The target is a bacterial hemerythrin domain-containing protein: MSAPTIIEYLEADHVRLRALLDQATAGNALDREAYAAFRGGLLRHIAIEEKLLFPAVQGARDGLRIDRGHALRIDHAALTSLLVPTPDHALCAEIRALLRVHDAKEEDEDGVYAECRRWLSAAQLERLGAEAAGYRQVRMAKHYDGPNVHRTAEDALRSARRMKRKP

The starting design is an 81-residue minibinder: MSITKEELDNVHQVIYHSGAESPEEGYENSEFFTKSLSPKQAEFLKNELIEFFSKHPDPTDEQVDKFIEEMLEKLKKLEKQ

The site spans target helices carrying Leu43, Ala77, Thr80 and Val84, and a loop running from Arg136 to Tyr144. The binder lays helices 1 and 2 against it, while its acidic side chains pair with target Arg65, Arg73, Arg136, Arg139 and Lys164. All structures and binding outcomes here are computed predictions, not laboratory measurements.

Each variant changes the running best binder, initially the starting design. With Gly19Asp, in the loop after helix 1, computed binding goes down sharply. The glycine backbone hydrogen-bonds to target Arg73. A side chain may not fit this turn, but the variant has no reliable pose to confirm that.

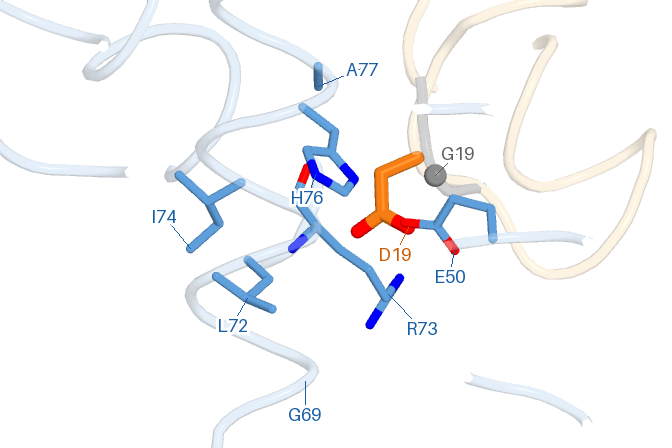
Gly19Asp overlaid on the earlier pose near target Arg73, with the old residue gray, the new orange and target residues blue. In every panel, a dashed line is a polar contact in that particular model; only those that persist from model to model count as bonds in the text.

Glu7Met in helix 1 and Phe33Tyr in helix 2 come together, and computed binding goes down. Both old residues touch target Tyr144. In a shifted pose, both new ones meet target Met163 instead, and neither can be blamed alone.

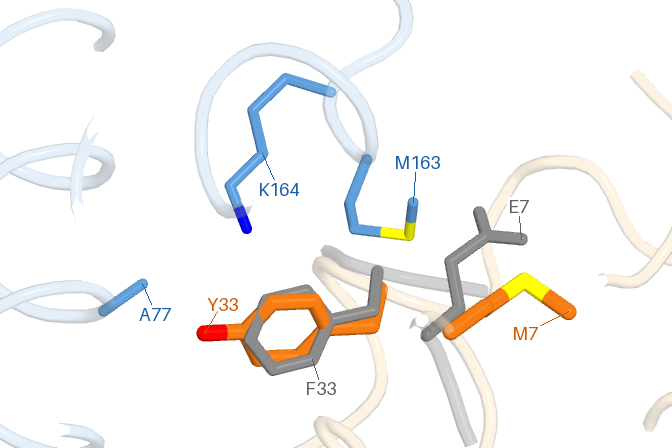
Glu7Met and Phe33Tyr near target Ala77 and Met163, with the old binder overlaid on the new pose.

Glu6Lys, in helix 1, lowers computed binding. The glutamate only grazes target Lys142 and His143, whereas the lysine lies against target His150 in a different pose. Reversing the charge may be unwelcome beside this basic loop.

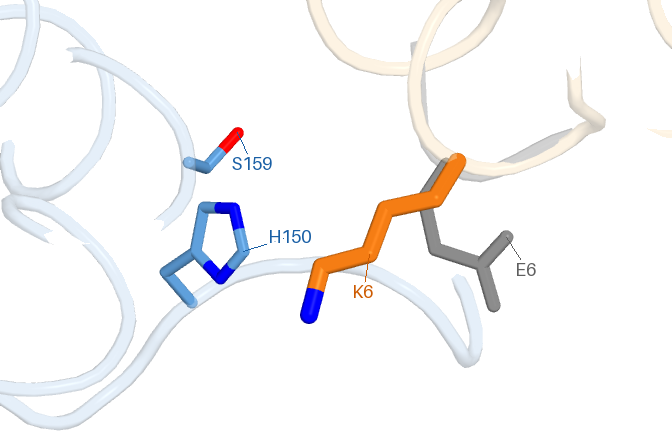
Glu6Lys near target His150, with the old binder overlaid on the new pose.

With Asp61Trp, in helix 4, computed binding falls steeply. The aspartate brushes target Arg139, so lost charge or added bulk could matter, but the variant cannot be placed with confidence.

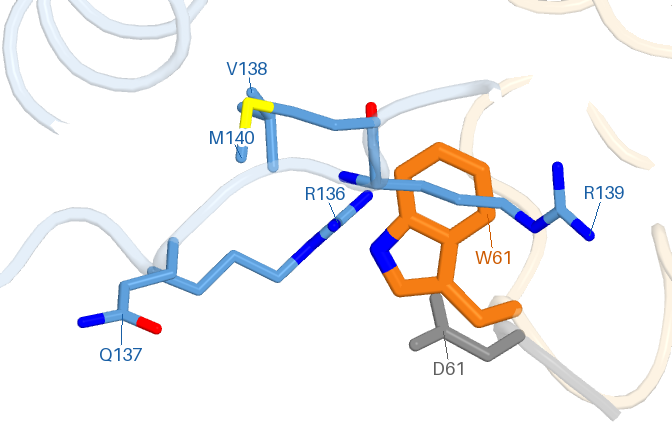
Asp61Trp overlaid on the earlier pose near target Arg136 and Arg139.

The loop change Asp58Trp sends computed binding down. It removes a salt bridge to target Arg136, a plausible cost, although the new pose is uncertain.

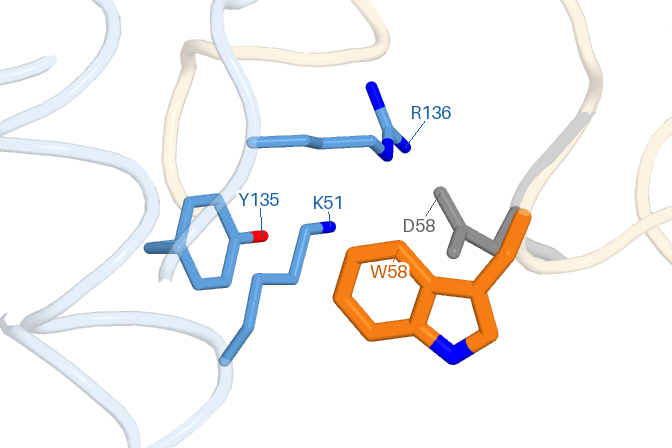
Asp58Trp near target Lys51, Tyr135 and Arg136.

Tyr16Asp, in helix 1, leaves computed binding about level. The tyrosine rests against target Lys51 and hydrogen-bonds to target Arg136. In the variant, binder Asp16 and Asp58 both form salt bridges to that lysine, perhaps an even trade. Tyr16 stays.

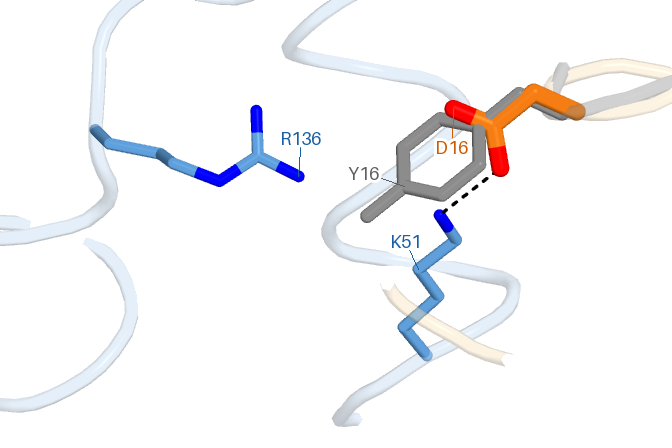
Tyr16Asp near target Lys51 and Arg136.

When His17Phe at the end of helix 1 is paired with Ser18Gly next door, computed binding goes up. Phe17 gives up the histidine's hydrogen bond to the target Leu43 backbone, keeps the packing against target Leu43, Thr80 and Val138, and adds Ala47. A nonpolar ring plausibly suits this largely hydrophobic pocket. Gly18 only skims target Ala77, where the serine packed. The two effects cannot be separated, and both changes enter the running best.

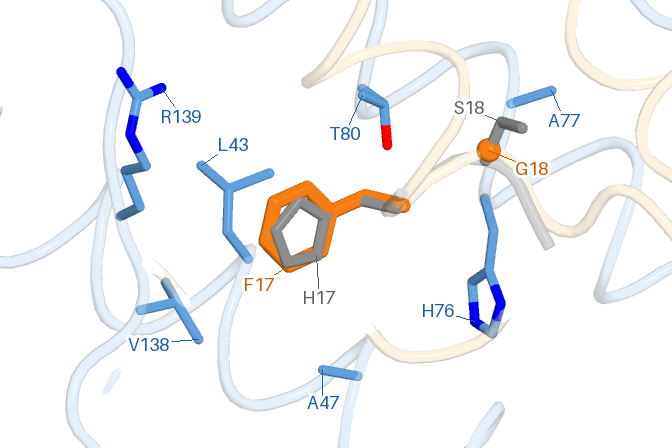
His17Phe and Ser18Gly near target Leu43, Ala47, Ala77, Thr80 and Val138.

Glu7Gln raises computed binding and is carried forward. The glutamine still lies against target Tyr144, though without the glutamate's hydrogen bond in this model. A neutral amide may sit more comfortably there, but the contacts do not explain the gain.

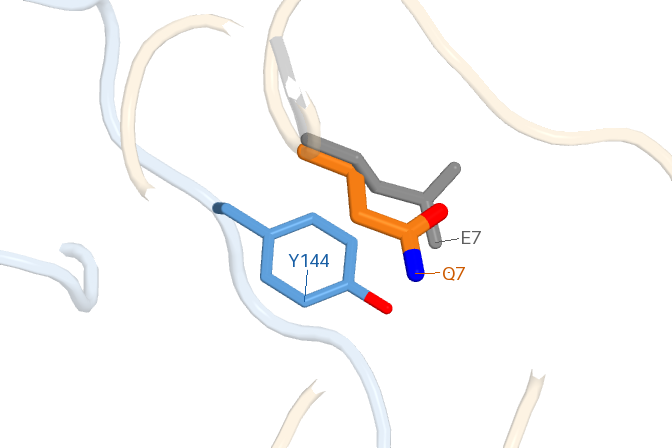
Glu7Gln beside target Tyr144.

With Gly18Gln, computed binding goes down. The glycine sits lightly against the target helix around Ala77, and the glutamine presses on that alanine, as the serine did. This close approach may favor having no side chain.

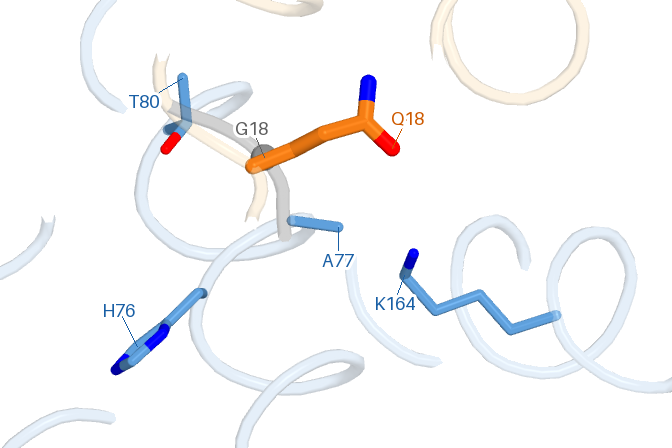
Gly18Gln near target His76, Ala77 and Thr80.

Glu6Phe brings a large drop in computed binding. In the running best, Glu6 leans on target Tyr144, while the ring meets target Lys142 instead. As with lysine here, losing an acid near the basic loop may be the cost.

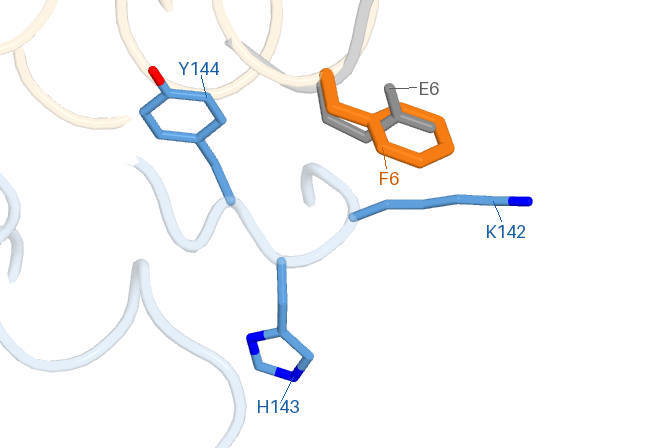
Glu6Phe near target Lys142, His143 and Tyr144.

After Phe17Ala, computed binding goes far down. Alanine makes a backbone hydrogen bond to target Thr80 but loses the ring's contacts with target Leu43, Ala47 and Val138, presumably leaving the pocket empty.

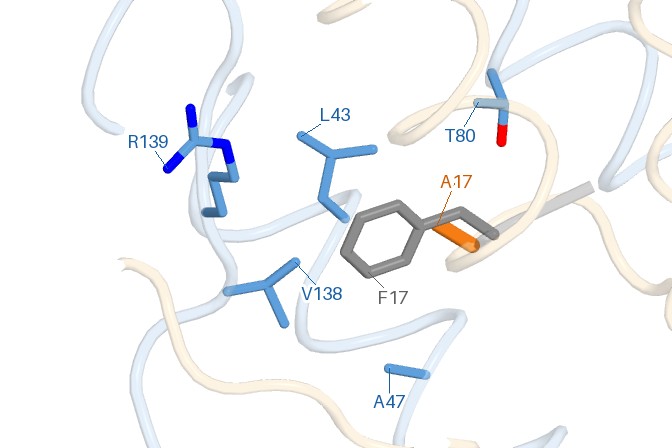
Phe17Ala near target Leu43, Ala47, Thr80 and Val138.

Phe33Arg cuts computed binding sharply. The phenylalanine sits against target Tyr144, whereas the arginine finds no lasting partner on the target. A charged group is probably hard to accommodate in this nonpolar spot.

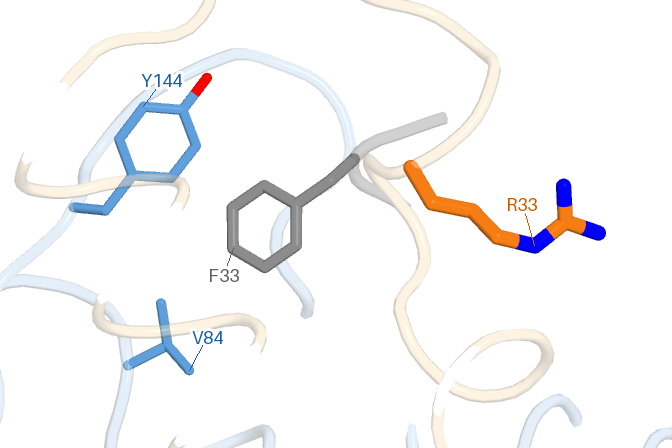
Phe33Arg near target Val84 and Tyr144.

With Asn10Ile, in helix 1, computed binding declines. Isoleucine keeps the contacts with target Val84 and Tyr144 and adds Ala141, but its side chain cannot hydrogen-bond to the target Lys142 backbone as asparagine does. Binder Val14 and Phe32 also lose packing. The extra hydrophobic contact apparently does not repay these losses.

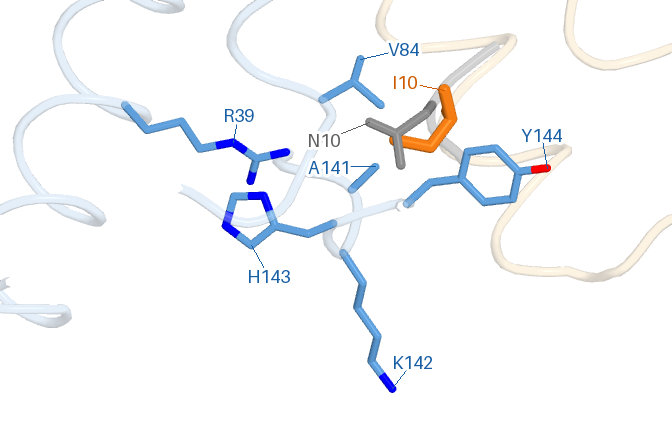
Asn10Ile near target Val84, Ala141, Lys142 and Tyr144.

Phe17Ile takes computed binding down steeply. Isoleucine still reaches target Leu43 and Val138 and adds Ile46 and Thr80, but misses Ala47, and binder Val14 loses its contact with target Thr80. Taken with the alanine result, this suggests that the pocket needs the ring's size and flat shape as well as hydrophobicity.

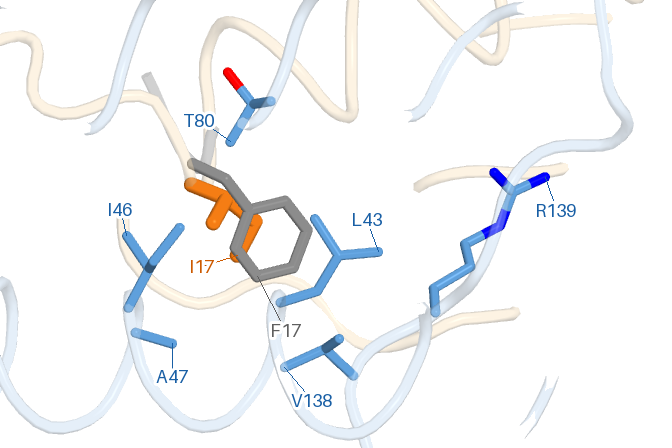
Phe17Ile near target Leu43, Ile46, Ala47 and Val138.

With Phe33Leu, computed binding goes up, and the variant becomes the running best. Leucine keeps the contact with target Tyr144, while binder Glu6 leaves that tyrosine and binder Glu28 gains target Met163. A smaller side chain that remains nonpolar may let helix 2 settle better.

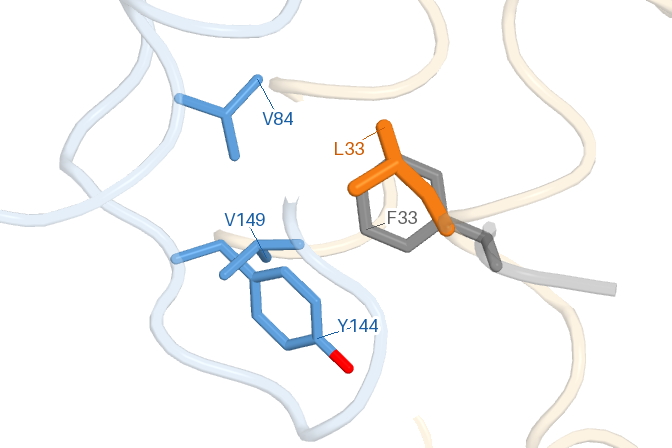
Phe33Leu near target Val84, Tyr144 and Val149.

Phe32Tyr, in helix 2, leaves computed binding essentially unchanged and is not kept. The ring stays on target His150 and exchanges target Ser81 and Val149 for Asn148. This fairly polar patch seems to tolerate a hydroxyl without rewarding it.

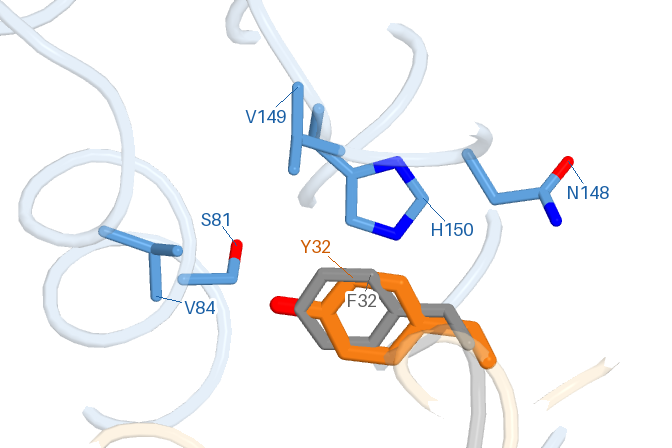
Phe32Tyr near target Ser81, Asn148, Val149 and His150.

Combining Glu6Trp with Asn10Ile drives computed binding far down. Like the glutamate, the tryptophan only brushes target His143 and Tyr144, and Ile10 again forfeits the hydrogen bond to target Lys142. The drop exceeds that for Asn10Ile alone, hinting at a cost from Trp6, but the running best differs between the two comparisons.

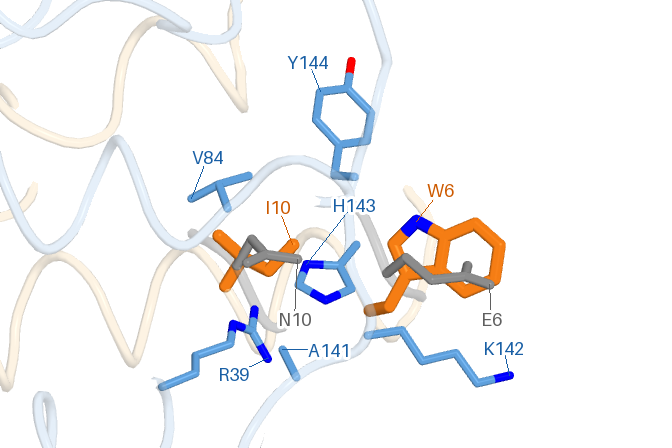
Glu6Trp and Asn10Ile near target Val84, Lys142, His143 and Tyr144.

With Asn29Phe, in helix 2, computed binding holds about steady, so Asn29 stays. The asparagine grazes target Ala77, Met163 and Lys164, while the ring packs against target Ala77 and Ala160. Binder Glu25 loses its salt bridge to target Lys164, which may cancel any benefit.

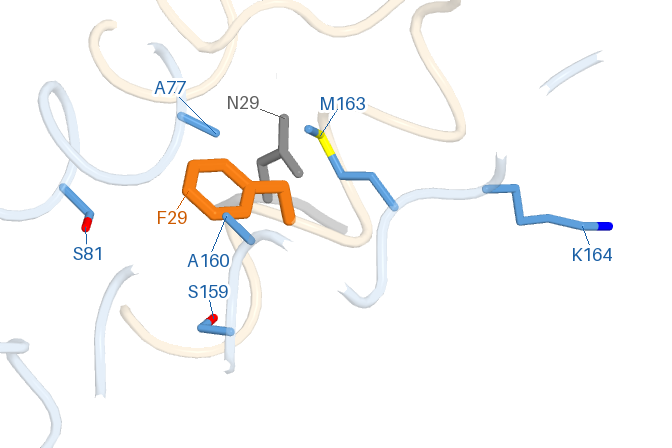
Asn29Phe near target Ala77, Ala160, Met163 and Lys164.

The overall best carries Glu7Gln, His17Phe, Ser18Gly and Phe33Leu, and its computed binding is far above that of the start: MSITKEQLDNVHQVIYFGGAESPEEGYENSEFLTKSLSPKQAEFLKNELIEFFSKHPDPTDEQVDKFIEEMLEKLKKLEKQ

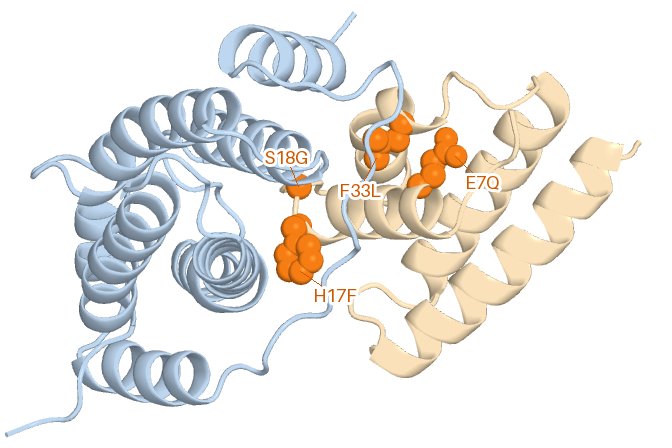
The final complex, with the target pale blue, the binder pale orange and side chains that differ from the start as orange spheres.

In this confidently predicted interface, binder helix 1 supplies the central contacts. The predictions favor phenylalanine at 17, filling the pocket of target Leu43, Ala47, Thr80 and Val138, followed by glycines at 18 and 19. They favor asparagine at 10, which, like binder Gln13, hydrogen-bonds to the target loop's backbone. Against target Tyr144 they prefer leucine at 33 and neutral glutamine at 7, which does hydrogen-bond to it in the final model.

Acidic binder residues surround this core: Asp9 and Asp65 pair with target Arg139, Asp61 with target Arg136, Glu21 with target Arg65 and Arg73, and Glu25 with target Lys164. Binder positions 16, 29 and 32 each tolerate the one alternative tried. The predictions argue against replacing the acids at 6, 58 or 61 with large aromatics, placing a positive charge at 6 or 33, shrinking the side chain at 17, or trading the hydrogen bond at 10 for hydrophobic contact.